User: The target is an AsnC/Lrp ligand binding domain-containing transcription regulator from unclassified Theionarchaea.

Target sequence: MNYYFMLYAYILLTVRIGMLKQVLDQVKSMEEVVTAEAITGPYDMIVYVAVDGLTQLTDTLLHKIGKVDGITETLTLVAVEL

Starting minibinder, 83 residues: DNVENLSEKELEKKIEELLDKLLKEFDSKHIKAIAERIRDGMRKGISKKQYIKLYYLLAEALKLFRDHPGITPKQVAFIVKFQ

Predicted starting complex, target first:
């Protein structure tokens, strides 16, 4: 079963005090990340990613974003065009 | 499971089964919202290609939430757009 289609997602995340720059630099280095920016409001950063399906998105969330020291919460908004 | 050979009616039935599993297993307003949007899209009419994409999306979403309890429907939301 190899139905792959490009997915785009916005990852809103919060960051531990004092770690915003380190997290931003680390996130920007990830291949899946198209853009990443610091923001104001209830979240500290918005990350726009491009991936080949939900399996790669899951891998990115667990094994890349999830491994960044200083990220405390995430909300991922998956854009699906059918 | 090779769903490309199924009729649109058979695909719709499989999609409804996946939605029912998601709603039952992940009692969540976020899953309810996704289900309502998908059902509305199907009522308005979608192509067979869209049925197939939707089936695989929901099957993968179900697997994601089952296999990764730390990734919840609150933390991963879907914006579904029908063309």
């Amino acid at each position: 079963m190899n139905y792959y289609f490009m997915l785009y997602a916005y990852i809103l995340l919060t960051v531990r005090i004092g770690m915003l720059k380190q997290v931003l630099d680390q996130v920007k280095s990830m291949e899946e990340v198209v853009t990443a920016e610091a923001i104001t409001g209830p979240y500290d950063m918005i990350v726009y990613v491009a991936v080949d399906g939900l399996t790669q998105l899951t891998d990115t969330l667990l094994h890349k974003i999830g491994k960044v020291d200083g990220i405390t919460e995430t909300l991922t908004l998956v854009a699906v065009e059918l | 499971d090779n769903v490309e050979n199924l009729s649109e009616k058979e695909l719709e039935k499989k999609i409804e089964e996946l939605l029912d599993k998601l709603l039952k297993e992940f009692d969540s307003k976020h899953i309810k919202a996704i289900a309502e949007r998908i059902r509305d899209g199907m009522r308005k009419g979608i192509s067979k290609k869209q049925y197939i994409k939707l089936y695989y999306l929901l099957a993968e979403a179900l697997k994601l939430f089952r296999d990764h309890p730390g990734i919840t429907p609150k933390q991963v939301a879907f914006i579904v757009k029908f063309q």

What is the site like?

Expert: It combines a target strand, including T76, V78, V80 and L82, with a helical patch at L54, T58 and L62. The binder pairs its own strand with the target's and rests its third helix and a loop alongside. All structures and binding effects here are computed estimates, unconfirmed by experiment.

User: For the first round, estimate whether H to Y at binder position 68 improves, impairs or maintains binding.

Expert: It likely maintains binding. Either ring in this loop lies against target T58 and L62. Binder L64 gains contact with target T58, but the start remains the incumbent.

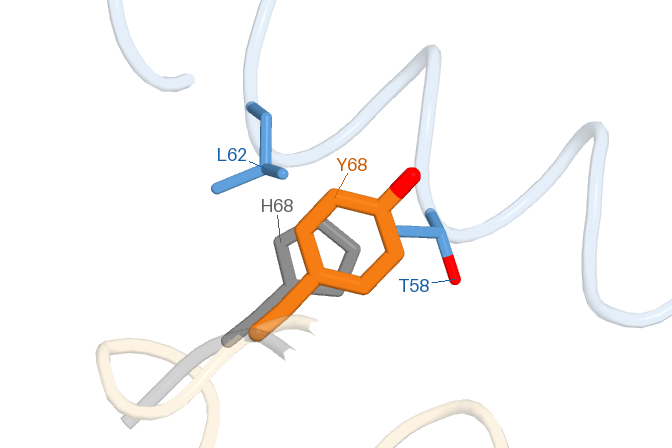
H to Y at position 68 beside target T58 and L62, with the old side chain gray, the new one orange and target residues blue. Dashes in these pictures mark polar contacts in a single prediction; the text goes by what most predictions agree on, which may be fewer bonds.

User: How does K to R at position 81 change affinity?

Expert: It probably leaves it unchanged. Both strand residues form backbone hydrogen bonds with target V80 and L82. Arginine adds a salt bridge to target E81 without evident benefit, so lysine stays.

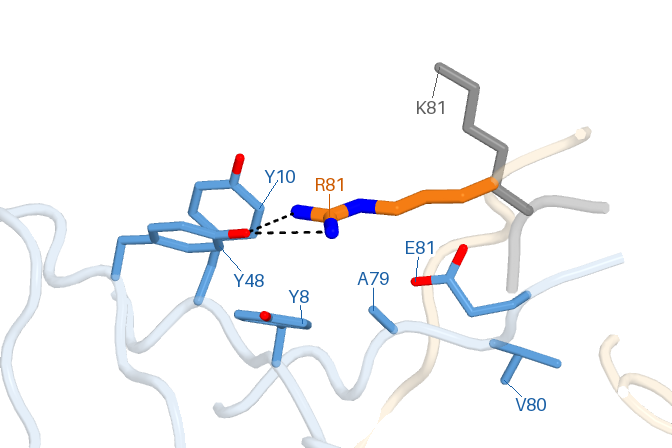
K to R at position 81, near target A79, V80 and E81.

User: What's the verdict on E to Q at position 60?

Expert: Unfavorable: weaker predicted binding. This helix glutamate touches target L54 and hydrogen-bonds to its backbone. The glutamine variant cannot be placed reliably, leaving the cause uncertain.

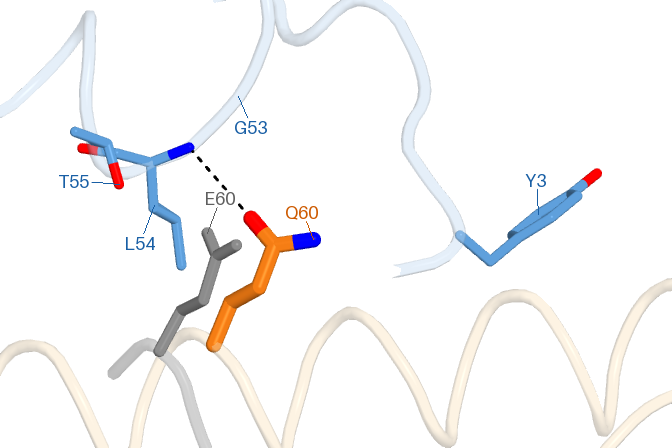
E to Q at position 60, near target G53, L54 and T55.

User: Would A to K at position 61 outcompete the incumbent?

Expert: No, it is expected to lose heavily. The helix alanine just grazes target L54. No dependable pose emerges with lysine, whose long, charged side chain may fit poorly beside that leucine.

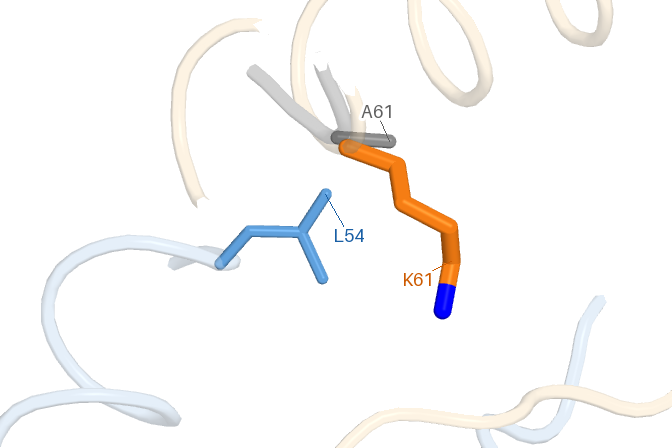
A to K at position 61, beside target L54.

User: Does Q to R at position 50 improve, impair or maintain binding?

Expert: It likely impairs binding. From the third helix, glutamine rests on target L82 and hydrogen-bonds to its backbone. Arginine may not reproduce that geometry, though its pose is uncertain.

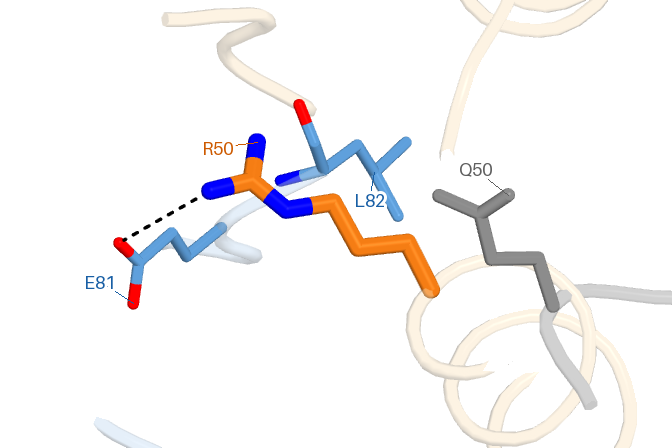
Q to R at position 50, with target E81 and L82.

User: What does L to M at position 64 do to affinity?

Expert: It probably raises it greatly, and this variant becomes the incumbent. Both helix residues only brush target T58. Flexible methionine might settle more comfortably, but the contacts do not explain the gain.

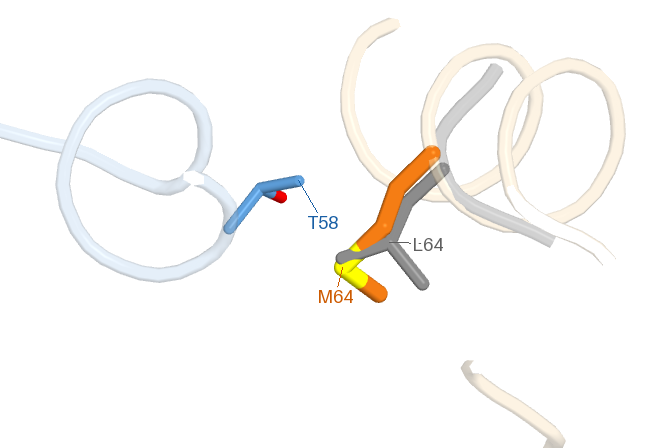
L to M at position 64, beside target T58.

User: What's the verdict on V to S at position 76?

Expert: Unfavorable: much weaker predicted binding. This strand valine lightly touches target L61, T76 and V78, while serine yields no trustworthy pose. Valine's nonpolar bulk and preference for strands may matter more than those light contacts suggest.

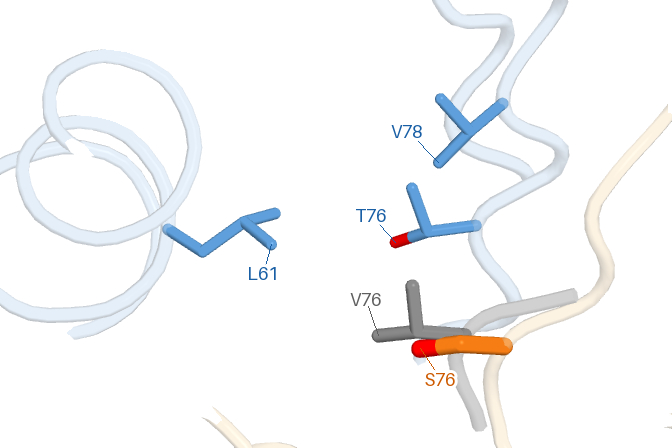
V to S at position 76, with target L61, T76 and V78.

User: Would E to V at position 60 beat the incumbent?

Expert: No, it is predicted to fall far behind. Valine still meets target L54 but loses the hydrogen bond, and binder L57 loses contact with that leucine. Valine branches close to the backbone, which may suit this helix position poorly.

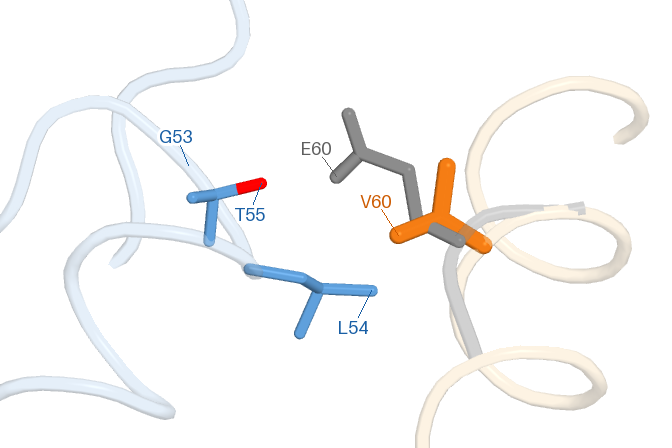
E to V at position 60, near target G53, L54 and T55.

User: Estimate the effect of F to E at position 78.

Expert: It likely impairs binding severely. The strand phenylalanine lies against target L54 and V78. The variant has no reliable pose, plausibly because burying a charge against these hydrophobic residues is costly.

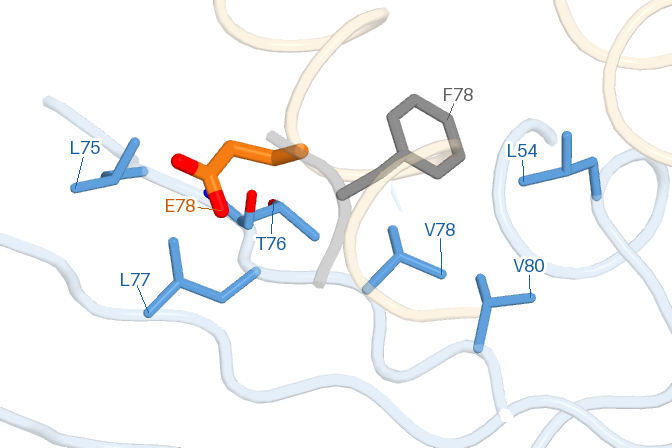
F to E at position 78, overlaid on the earlier pose with target L54, V78 and V80.

User: How does K to E at position 74 change affinity?

Expert: It probably raises it, so the replacement is carried forward. Either loop residue only skims target L75. Elsewhere, binder I71 gains contact with target L61, while binder L57 and K81 stop packing against target L54 and E81, respectively. The charge reversal may help, but these shifts give no clear explanation.

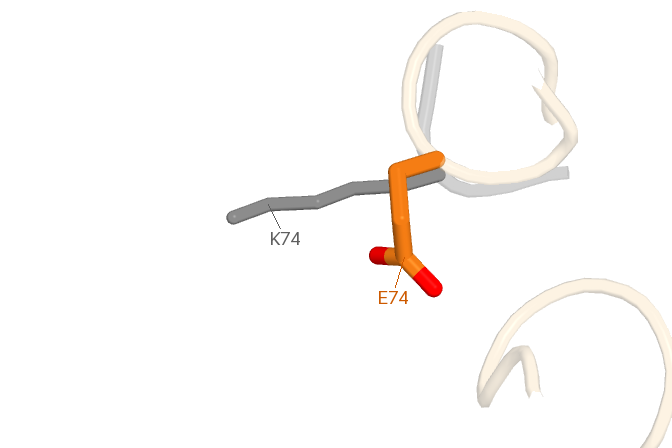
K to E at position 74, with no target residue near enough to draw.

User: What's the verdict on Q to W at position 50?

Expert: Unfavorable: far weaker computed binding. Tryptophan touches target E81 and L82 but gives up the hydrogen bond to the latter's backbone. Among other shifts, binder K53 also leaves target L82. A large ring seems a poor substitute for glutamine's polar fit.

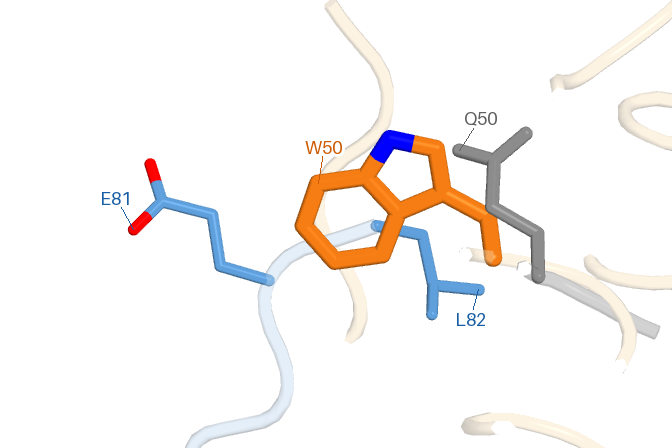
Q to W at position 50, with target E81 and L82.

User: Would I to M at position 79 outcompete the incumbent?

Expert: Plausibly not; they are predicted to be evenly matched. Methionine keeps the strand's backbone bonds to target V78 and V80 and adds contact with target L77 and A79. That brings no apparent advantage, so isoleucine stays.

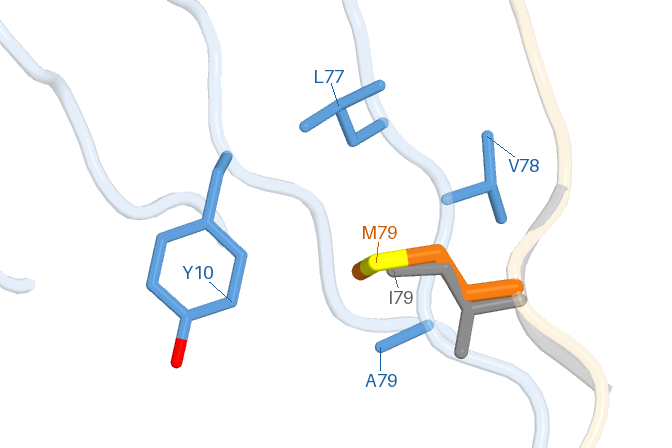
I to M at position 79, near target L77, V78 and A79.

User: Does F to V at position 78 improve, impair or maintain binding?

Expert: It likely impairs binding. Valine still touches target V78 but no longer reaches target L54, and neighboring contacts rearrange. Together with the glutamate round, this suggests the position needs size as well as hydrophobicity.

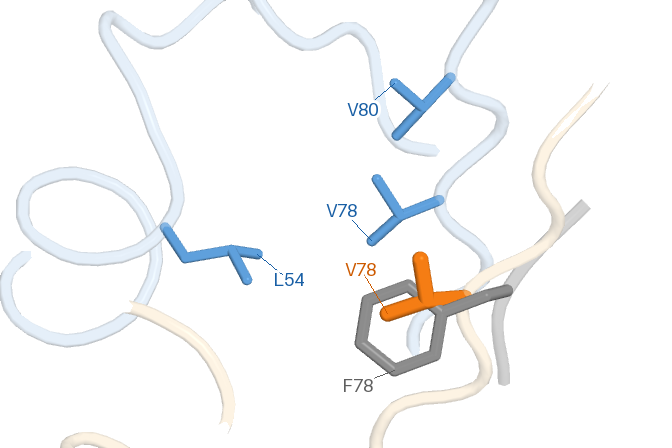
F to V at position 78, with target L54, V78 and V80.

User: How does Q to V at position 83 change affinity?

Expert: It probably leaves it unchanged, and glutamine stays. The binder's terminal residue bonds to target L82 through its backbone, which either amino acid can supply.

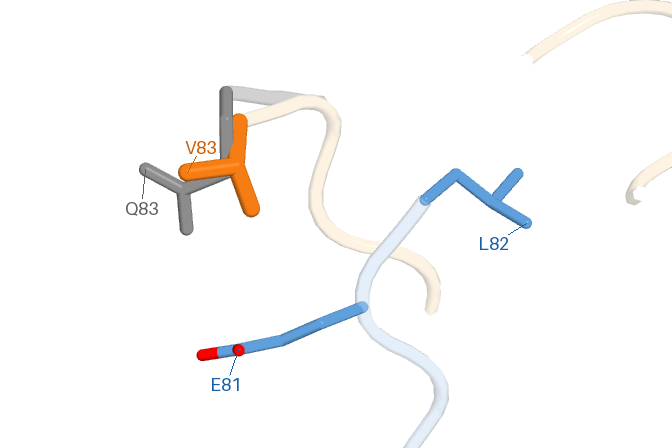
Q to V at position 83, beside target E81 and L82.

User: What's the verdict on L to Y at binder position 54?

Expert: Unfavorable: much weaker modelled binding. Either helix residue contacts target L82, but with tyrosine, binder Q50 and K53 lose their hold on it. New contacts, including a salt bridge from binder K53 to target E81, do not compensate. The larger ring may crowd this cluster.

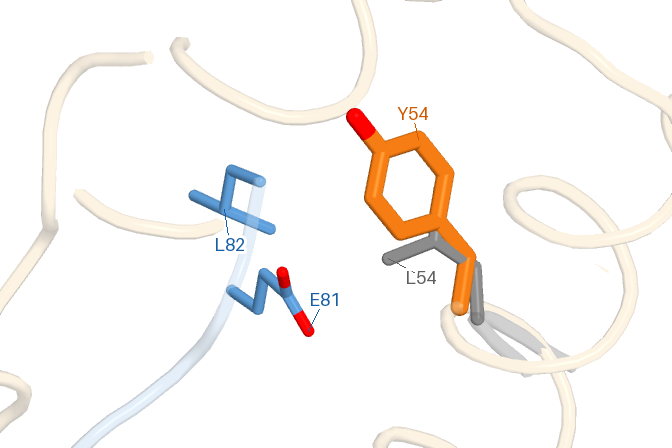
L to Y at binder position 54, with target E81 and L82.

User: Would E to D at position 74 beat the incumbent?

Expert: Plausibly not; the prediction is about even, so glutamate stays. Both acids make only glancing contact with target L75, suggesting that their length matters little.

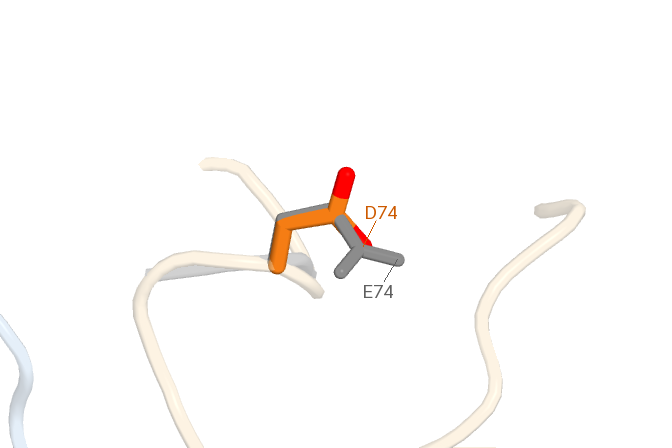
E to D at position 74, with no target residue within drawing range.

User: Estimate the effect of A to R at position 77.

Expert: It likely improves binding greatly, making this the incumbent. Arginine retains the backbone bonds to target T76 and V78 and adds packing against target L75 and L77, although binder I71 loses contact with target L61. Arginine's long aliphatic stem may cover leucines that alanine cannot reach.

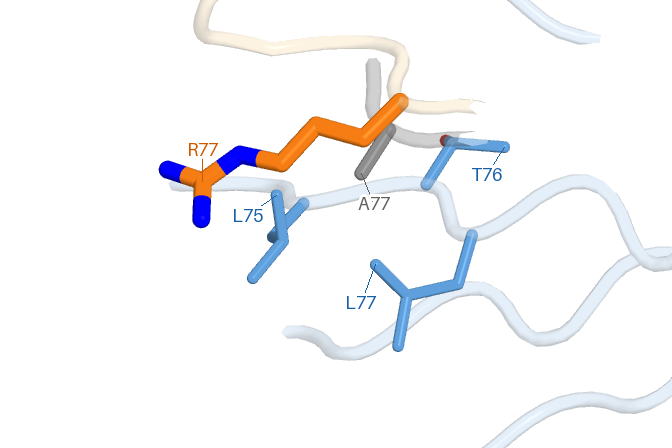
A to R at position 77, with target L75, T76 and L77.

User: How does E to G at position 60 change affinity?

Expert: It probably leaves it unchanged, and glutamate is retained. Glycine loses the hydrogen bond and scarcely reaches target L54, so that bond appears dispensable in this incumbent. Glutamine and valine, tried on earlier incumbents, may carry penalties of their own.

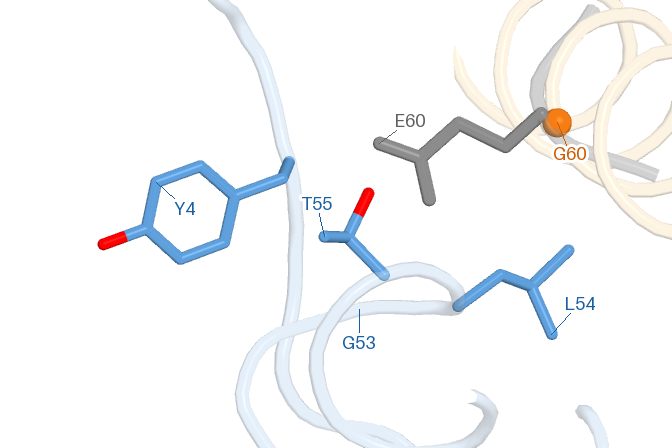
E to G at position 60, near target G53, L54 and T55.

User: What's the verdict on R to K at position 43?

Expert: Indifferent: no real change is predicted, so arginine stays. This position in the second helix keeps its positive charge, and neither residue contacts the target consistently.

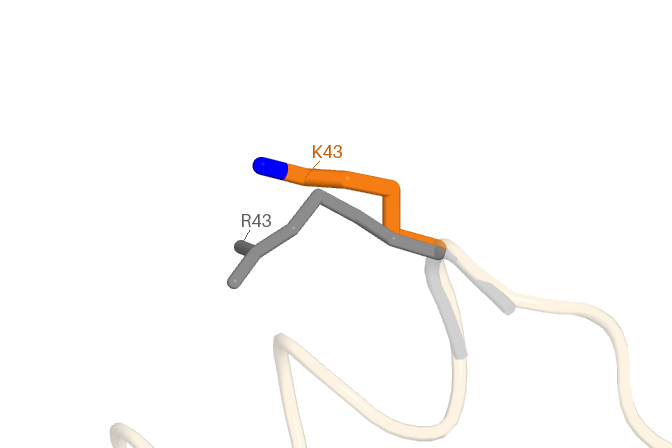
R to K at position 43, with no target residue close enough to show.

User: Which design ranks best overall?

Expert: The one combining L to M at position 64, K to E at position 74 and A to R at position 77. It is predicted to bind far better than the start, with a confidently modelled interface.

Its sequence: DNVENLSEKELEKKIEELLDKLLKEFDSKHIKAIAERIRDGMRKGISKKQYIKLYYLLAEALKMFRDHPGITPEQVRFIVKFQ

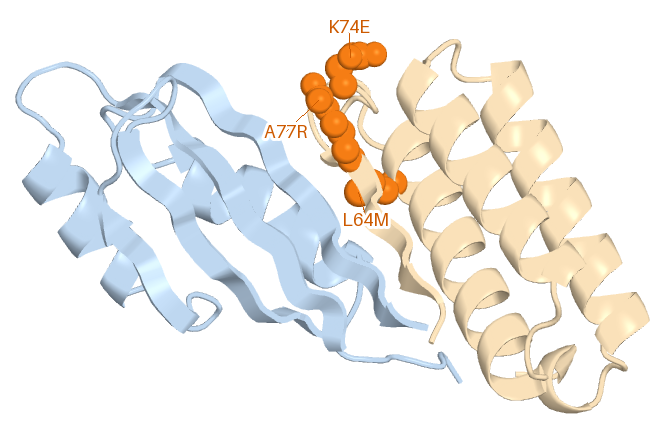
The final complex, with the target pale blue, the binder pale orange and side chains that differ from the start as orange spheres.

User: What does this target want from a binder?

Expert: The predictions favor backbone pairing from binder positions 75, 77, 79, 81 and 83 to target T76, V78, V80 and L82. Along the binder strand, they favor valine at 76, a long arginine at 77 across target L75 and L77, and a large hydrophobic ring at 78 against target L54 and V78.

In the binder's third helix, they prefer glutamine at 50 and leucine at 54 around target L82, a small alanine at 61 and methionine at 64. Glutamate or glycine serves at 60. In the loop, histidine or tyrosine at 68 covers target T58 and L62, and either acid suits 74.

They argue against arginine or tryptophan at binder position 50, tyrosine at 54, glutamine or valine at 60, lysine at 61, serine at 76, and an acidic or smaller residue at 78. Extra contacts alone, as at 79 and 81, do not ensure stronger predicted binding.